Interviewer: The target is a peroxiredoxin from Acetobacteraceae: MRLSEILDGIRDGAADSPGVMAAIKEAVAELRRNGTGLHALSVGEPFPDFMLPCPTGHLVERDELLEKGPLVVTFFRGHWCRICVAALDSMLECLPAMRAEGASLVAVSPETSGNALRPGFKAPPGFRFLSDVDHGLALACGVAFKTPAAYRSLLSRDKLDLGERQGSSSWFLPVPATFVVDREGIVRWSFVDVDFTRRAEPDDVLAALRALPH

The starting design is a nanobody: QVQLVESGGGVVQPGRSLRLSCAASGSVSSIVIMGWYRQAPGKQRELVASIRIAGGRINYADSVKGRFTISRDNSKNTMYLQMNSLKPEDTAVYYCYAVKYRAVTTIPGDNGLYWGQGTQVTVSS

How does it sit on the target?

Designer: The structures and binding outcomes here are computed predictions, not measurements. Numbering is sequential along each chain, with no antibody scheme.

In the binder's CDR2, Arg52 and Arg57 form salt bridges with target Glu45 and hydrogen bonds to nearby backbone. In CDR3, Tyr101 lies against target Pro48, Asp49, Gly136, Leu137 and Ala140, while Val99 and Leu113 meet target Leu139. Framework residues reach target Glu30 and Asn34.

Interviewer: The first step is the binder mutation p.Tyr101Ala. What happens?

Designer: It is predicted to weaken binding greatly. Alanine only grazes target Ala140, giving up the ring's packing and the hydrogen bond to the target's Asp49 backbone. A methyl group probably cannot fill that space.

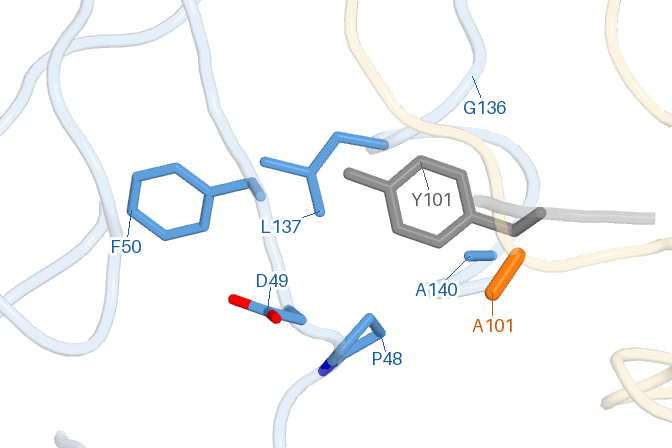
Mutation p.Tyr101Ala, with the old side chain gray, the new one orange, and target residues including Pro48, Asp49 and Ala140 blue. Each close-up shows one of several predicted models, with close polar atoms joined by dashes; the description keeps to bonds found in a majority of the models.

Interviewer: And p.Tyr101Glu + p.Thr106Trp?

Designer: By the score, it is far inferior to the start. The pose shifts, and neither new residue holds a target contact. Glutamate likely suits tyrosine's largely nonpolar patch poorly, though tryptophan may share the blame.

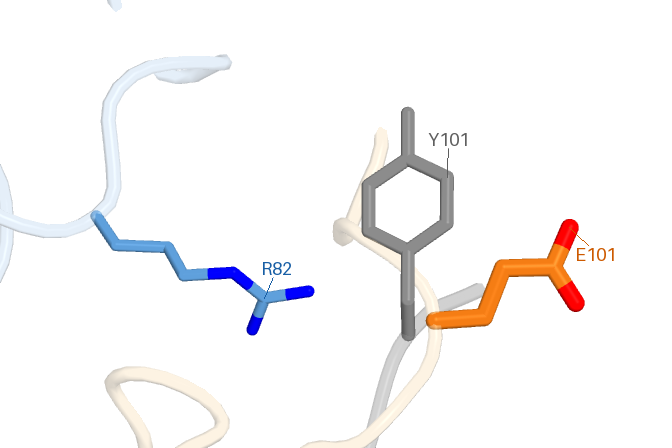
Mutation p.Tyr101Glu with target Arg82, the old binder overlaid on the new pose.

Interviewer: What about p.Arg57Val + p.Pro108Val?

Designer: That is computed to be highly unfavorable, with no reliable placement of the binder. Valine cannot reproduce arginine's salt bridge to target Glu45. Proline only brushes target Asp134, but it may shape the loop, so either loss could matter.

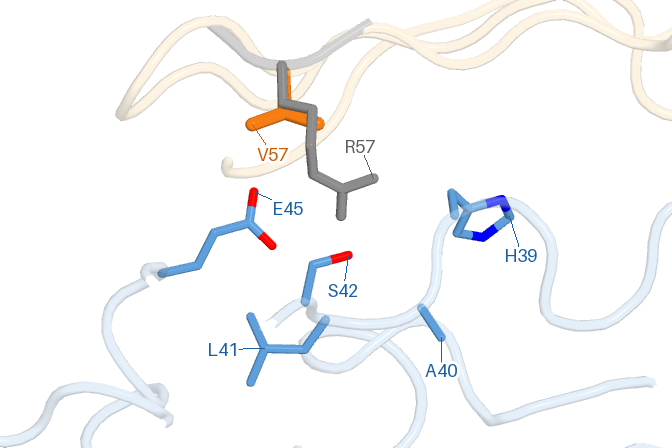
Mutation p.Arg57Val overlaid on the earlier pose, with target Ala40 and Glu45.

Interviewer: How does p.Gly55Ser + p.Lys100Arg fare?

Designer: It is predicted to strengthen binding and becomes the best design so far. Where glycine makes no lasting contact, Ser55 touches target Glu45 and hydrogen-bonds to it. Position 100 holds no contact either way. Elsewhere, binder Ile33 gains packing against target His39, and Arg52 loses its bond to the target's Cys141 backbone. An extra donor for the carboxylate is a plausible explanation, but neither mutation is tested alone.

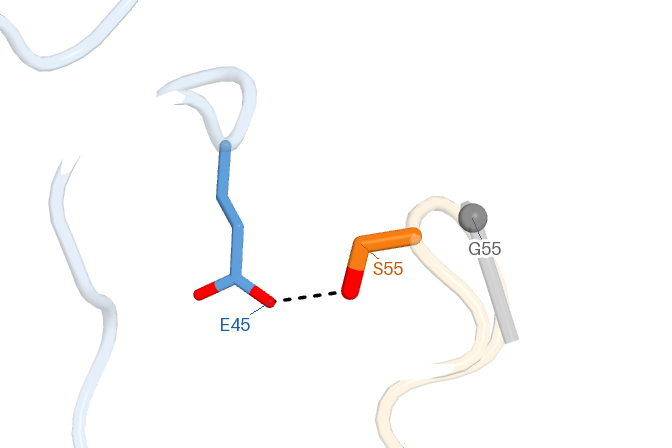
Mutation p.Gly55Ser with target Glu45.

Interviewer: On that background, what does p.Ile58Thr do?

Designer: It is about level by the score and is not kept. Neither side chain steadily engages the target.

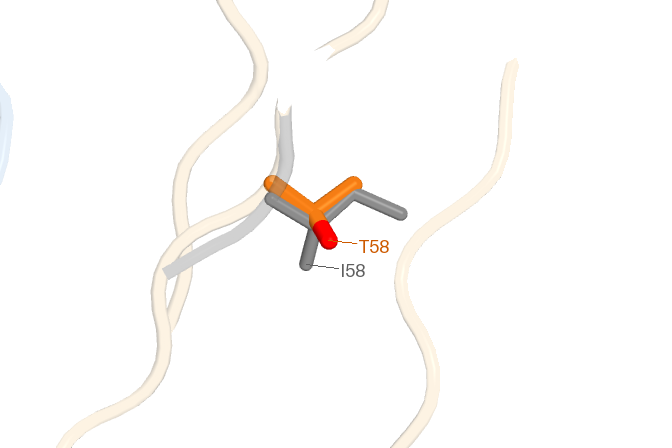
Mutation p.Ile58Thr, with no target residue near enough to draw.

Interviewer: And p.Val104Gly?

Designer: This step is computed to be favorable, so Gly104 joins the best design so far. Both residues merely skim target Met51, and binder Tyr101 loses its packing against target Asp49, so the contacts don't explain the gain. Glycine might let CDR3 bend more comfortably.

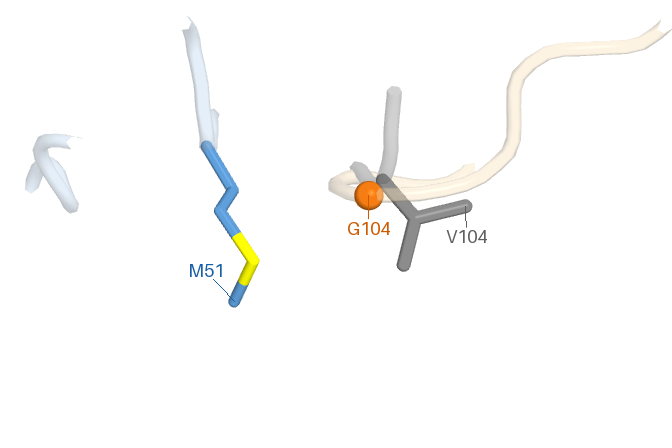
Mutation p.Val104Gly with target Met51.

Interviewer: What comes of p.Val32Asn + p.Arg57Lys?

Designer: The pair is predicted to weaken binding. In CDR1, Asn32 still meets target Ala140, but sets a polar amide against a methyl group. Lys57 hydrogen-bonds to target Ser42 while lacking arginine's salt bridge to Glu45 and backbone bond to Ala40. Either change could be responsible.

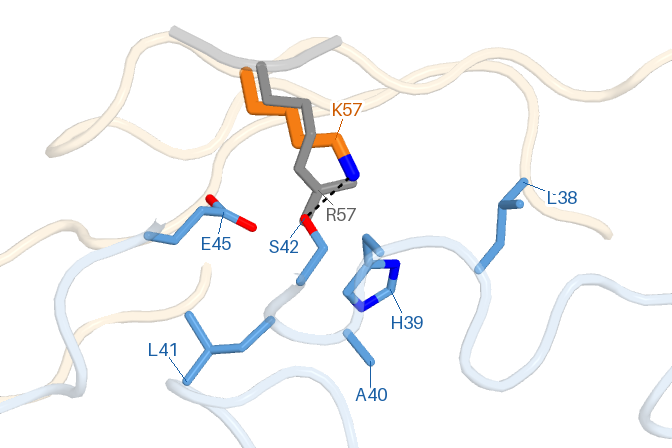
Mutation p.Arg57Lys with target Ala40, Ser42 and Glu45.

Interviewer: And p.Arg57Tyr?

Designer: It scores as far inferior to the best design so far. Tyrosine lies against target Ser42 and Glu45 and hydrogen-bonds to Ser42, but the salt bridge and backbone bond are gone. Binder Asn111 and Leu113 also come off target Leu139. A neutral ring seems a poor substitute for a positive charge here.

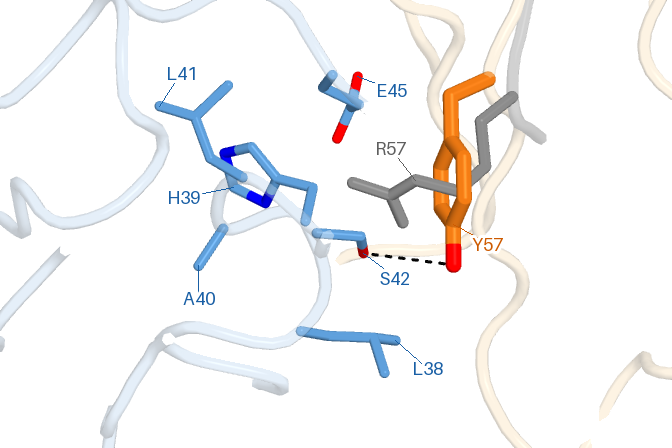
Mutation p.Arg57Tyr with target Ala40, Ser42 and Glu45.

Interviewer: What does p.Arg52Val do?

Designer: Binding is predicted to weaken sharply, and no dependable pose emerges. Arg52 hydrogen-bonds to the target backbone at His39 and Ala140, rests against Leu41 and pairs with Glu45. It thus links two stretches of the target, which short, nonpolar valine presumably cannot do.

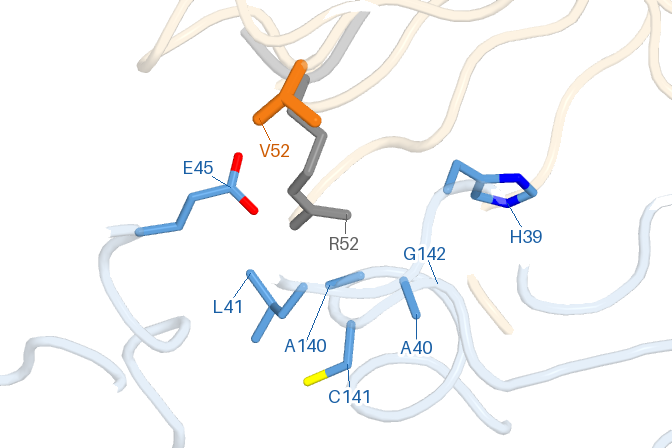
Mutation p.Arg52Val overlaid on the earlier pose, with target His39, Glu45 and Ala140.

Interviewer: How about p.Arg52Ile + p.Gly104Phe?

Designer: This is computed to be very unfavorable, leaving the binder's position uncertain. Isoleucine lacks arginine's charge and side-chain donors, while phenylalanine adds bulk where glycine is preferred to valine. Their effects can't be separated.

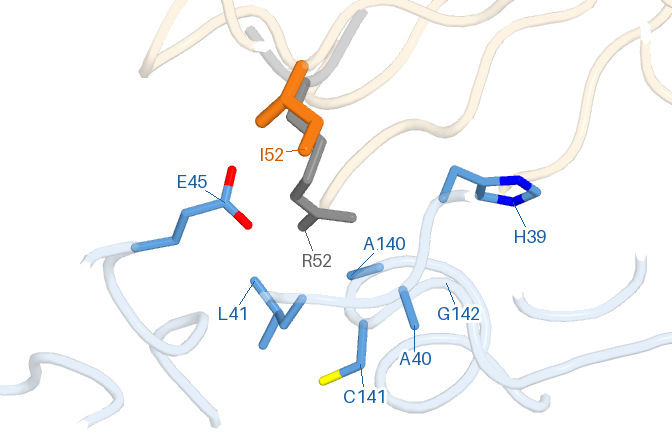
Mutation p.Arg52Ile overlaid on the earlier pose, with target His39, Glu45 and Ala140.

Interviewer: And p.Arg52Leu?

Designer: It is far inferior by the score, again without a trustworthy pose. Leucine could in principle pack against target Leu41, which suggests that nonpolar contact cannot replace arginine's reach and polar bonds.

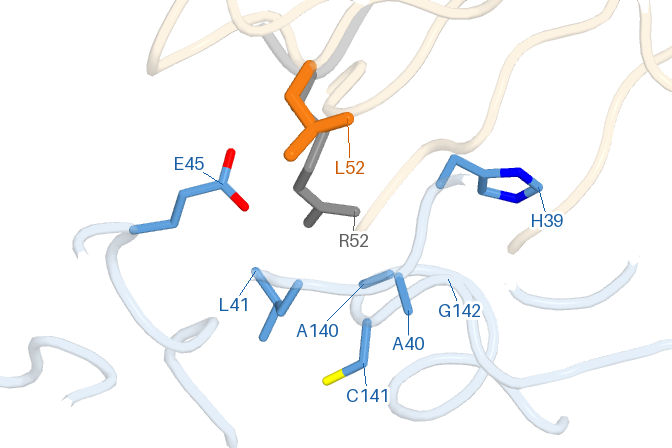
Mutation p.Arg52Leu overlaid on the earlier pose, with target Leu41 and Glu45.

Interviewer: What happens with p.Ile33Val + p.Tyr97His?

Designer: The step is computed to be unfavorable. Val33 keeps the packing against target His39, His97 loses tyrosine's faint touch there, and binder Thr106 gains contact with target Asp134. Smaller side chains may fit less snugly, but the contacts give no clear reason.

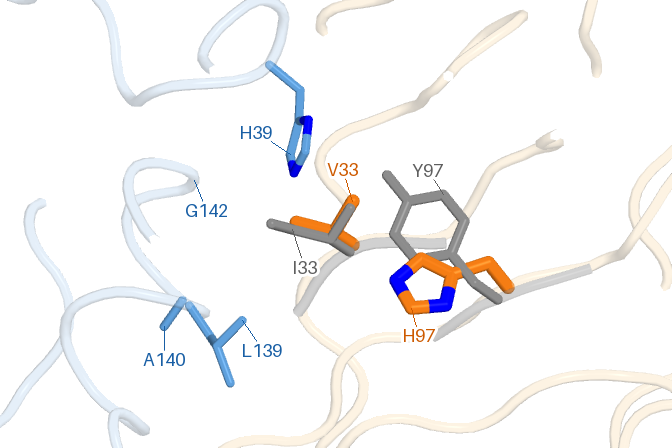
Mutations p.Ile33Val + p.Tyr97His with target His39, Leu139 and Ala140.

Interviewer: And p.Arg57Lys + p.Leu113Ile?

Designer: Predicted binding is essentially unchanged, and the pair is not kept. Ile113 meets target Leu139 and Phe172 as leucine does. Lys57 again trades the salt bridge and backbone bond for a hydrogen bond to target Ser42. Lysine therefore seems tolerable, which points toward Asn32 as the problem in the earlier lysine pair, without proving it.

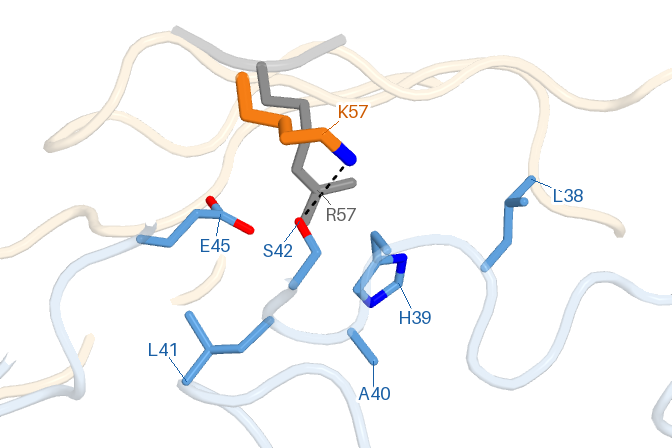
Mutation p.Arg57Lys with target Ala40, Ser42 and Glu45.

Interviewer: How does p.Val32Leu + p.Leu113Tyr fare?

Designer: It is predicted to weaken binding severely, and the binder finds no convincing position. Val32 normally sits against target Ala140, and Leu113 against target Leu139 and Phe172. Both replacements are larger, so either may crowd its site.

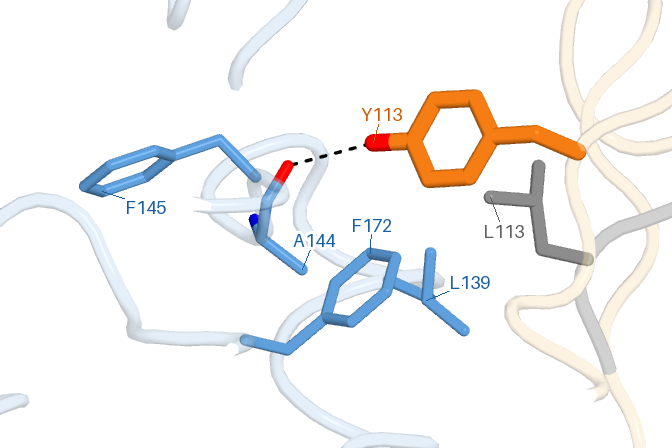
Mutation p.Leu113Tyr with target Leu139 and Phe172.

Interviewer: What about p.Arg52Lys + p.Val99Pro?

Designer: The score puts it as greatly inferior, with the pose unresolved. Lysine keeps the charge but lacks arginine's broad array of donors. Proline replaces a contact with target Leu139 and may distort the CDR3 backbone, so lysine can't be judged separately.

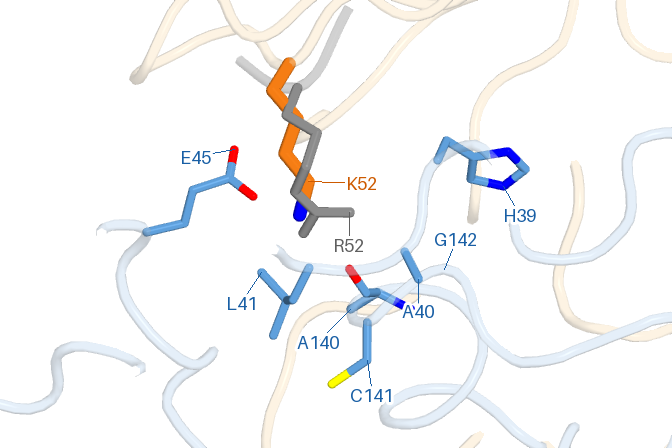
Mutation p.Arg52Lys overlaid on the earlier pose, with target His39, Glu45 and Ala140.

Interviewer: And p.Arg57Gly + p.Tyr101Arg?

Designer: That is computed to be strongly unfavorable and yields no reliable complex. Glycine removes a partner for target Glu45, while arginine puts a charge where the ring meets target Pro48 and Leu137. Both probably contribute.

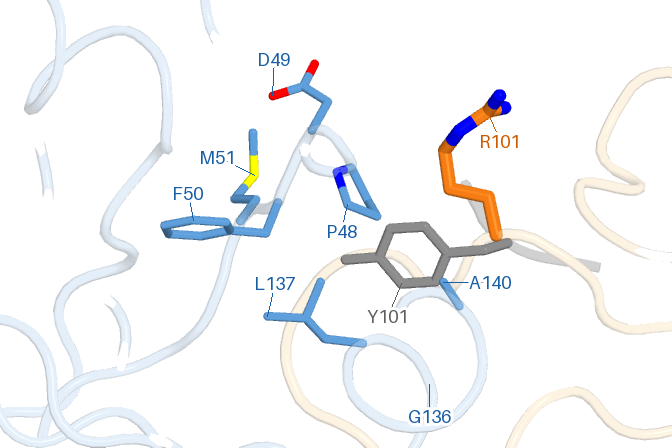
Mutation p.Tyr101Arg overlaid on the earlier pose, with target Pro48, Asp49 and Leu137.

Interviewer: What does p.Val32Ile + p.Arg52Leu do?

Designer: It is predicted to weaken binding greatly, with no settled pose. Leu52 alone already does that, so this says little about how Ile32 would fit against target Ala140.

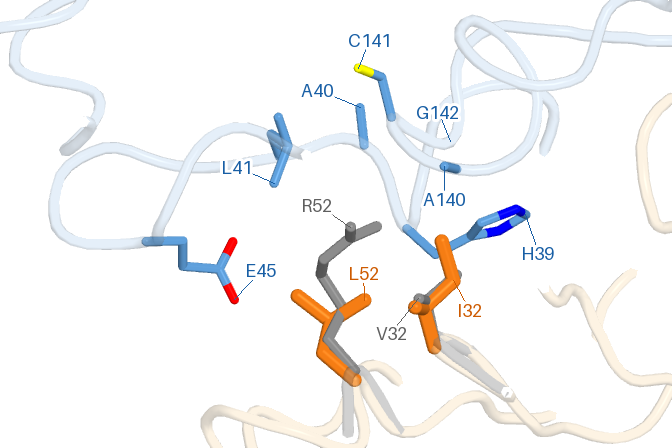
Mutations p.Val32Ile + p.Arg52Leu overlaid on the earlier pose, with target His39, Glu45 and Ala140.

Interviewer: Which design is best overall?

Designer: The one carrying p.Gly55Ser + p.Lys100Arg + p.Val104Gly. It is far superior to the start by the score, and its interface is predicted with confidence.

Its sequence is: QVQLVESGGGVVQPGRSLRLSCAASGSVSSIVIMGWYRQAPGKQRELVASIRIASGRINYADSVKGRFTISRDNSKNTMYLQMNSLKPEDTAVYYCYAVRYRAGTTIPGDNGLYWGQGTQVTVSS

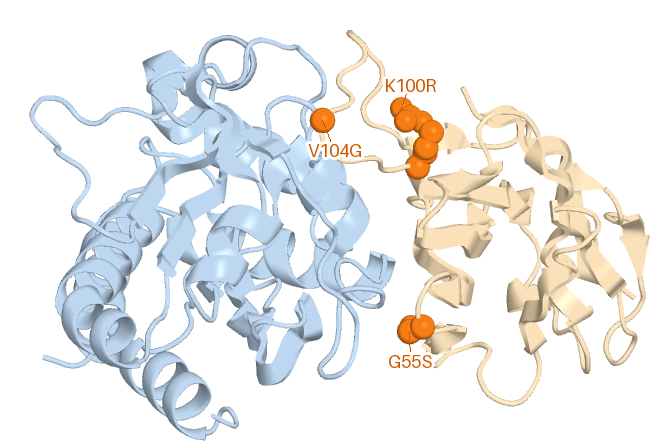
The whole final complex, with the target pale blue, the binder pale orange and the side chains that differ from the start as orange spheres.

Interviewer: So what does this target want from a binder?

Designer: The predictions favor positive charge and hydrogen-bond donors around target Glu45. That means arginine at binder position 52, where it also reaches the target backbone, and arginine at 57, with lysine a possible substitute. Ser55 adds another donor, though its benefit is seen only alongside Arg100.

They also favor tyrosine at binder position 101, packed against target Pro48 and Leu137 and bonded to the Asp49 backbone, with glycine at binder position 104. Modest nonpolar side chains complete the modelled fit: binder Val32 on target Ala140, Ile33 on target His39, and Val99 and Leu113 on target Leu139.

The predictions argue against aliphatic residues at 52, uncharged ones at 57, and losing the ring at 101. More tentatively, since the evidence comes from pairs, they disfavor a polar residue at 32, enlarging 32 and 113 together, and shrinking 33 and 97 together.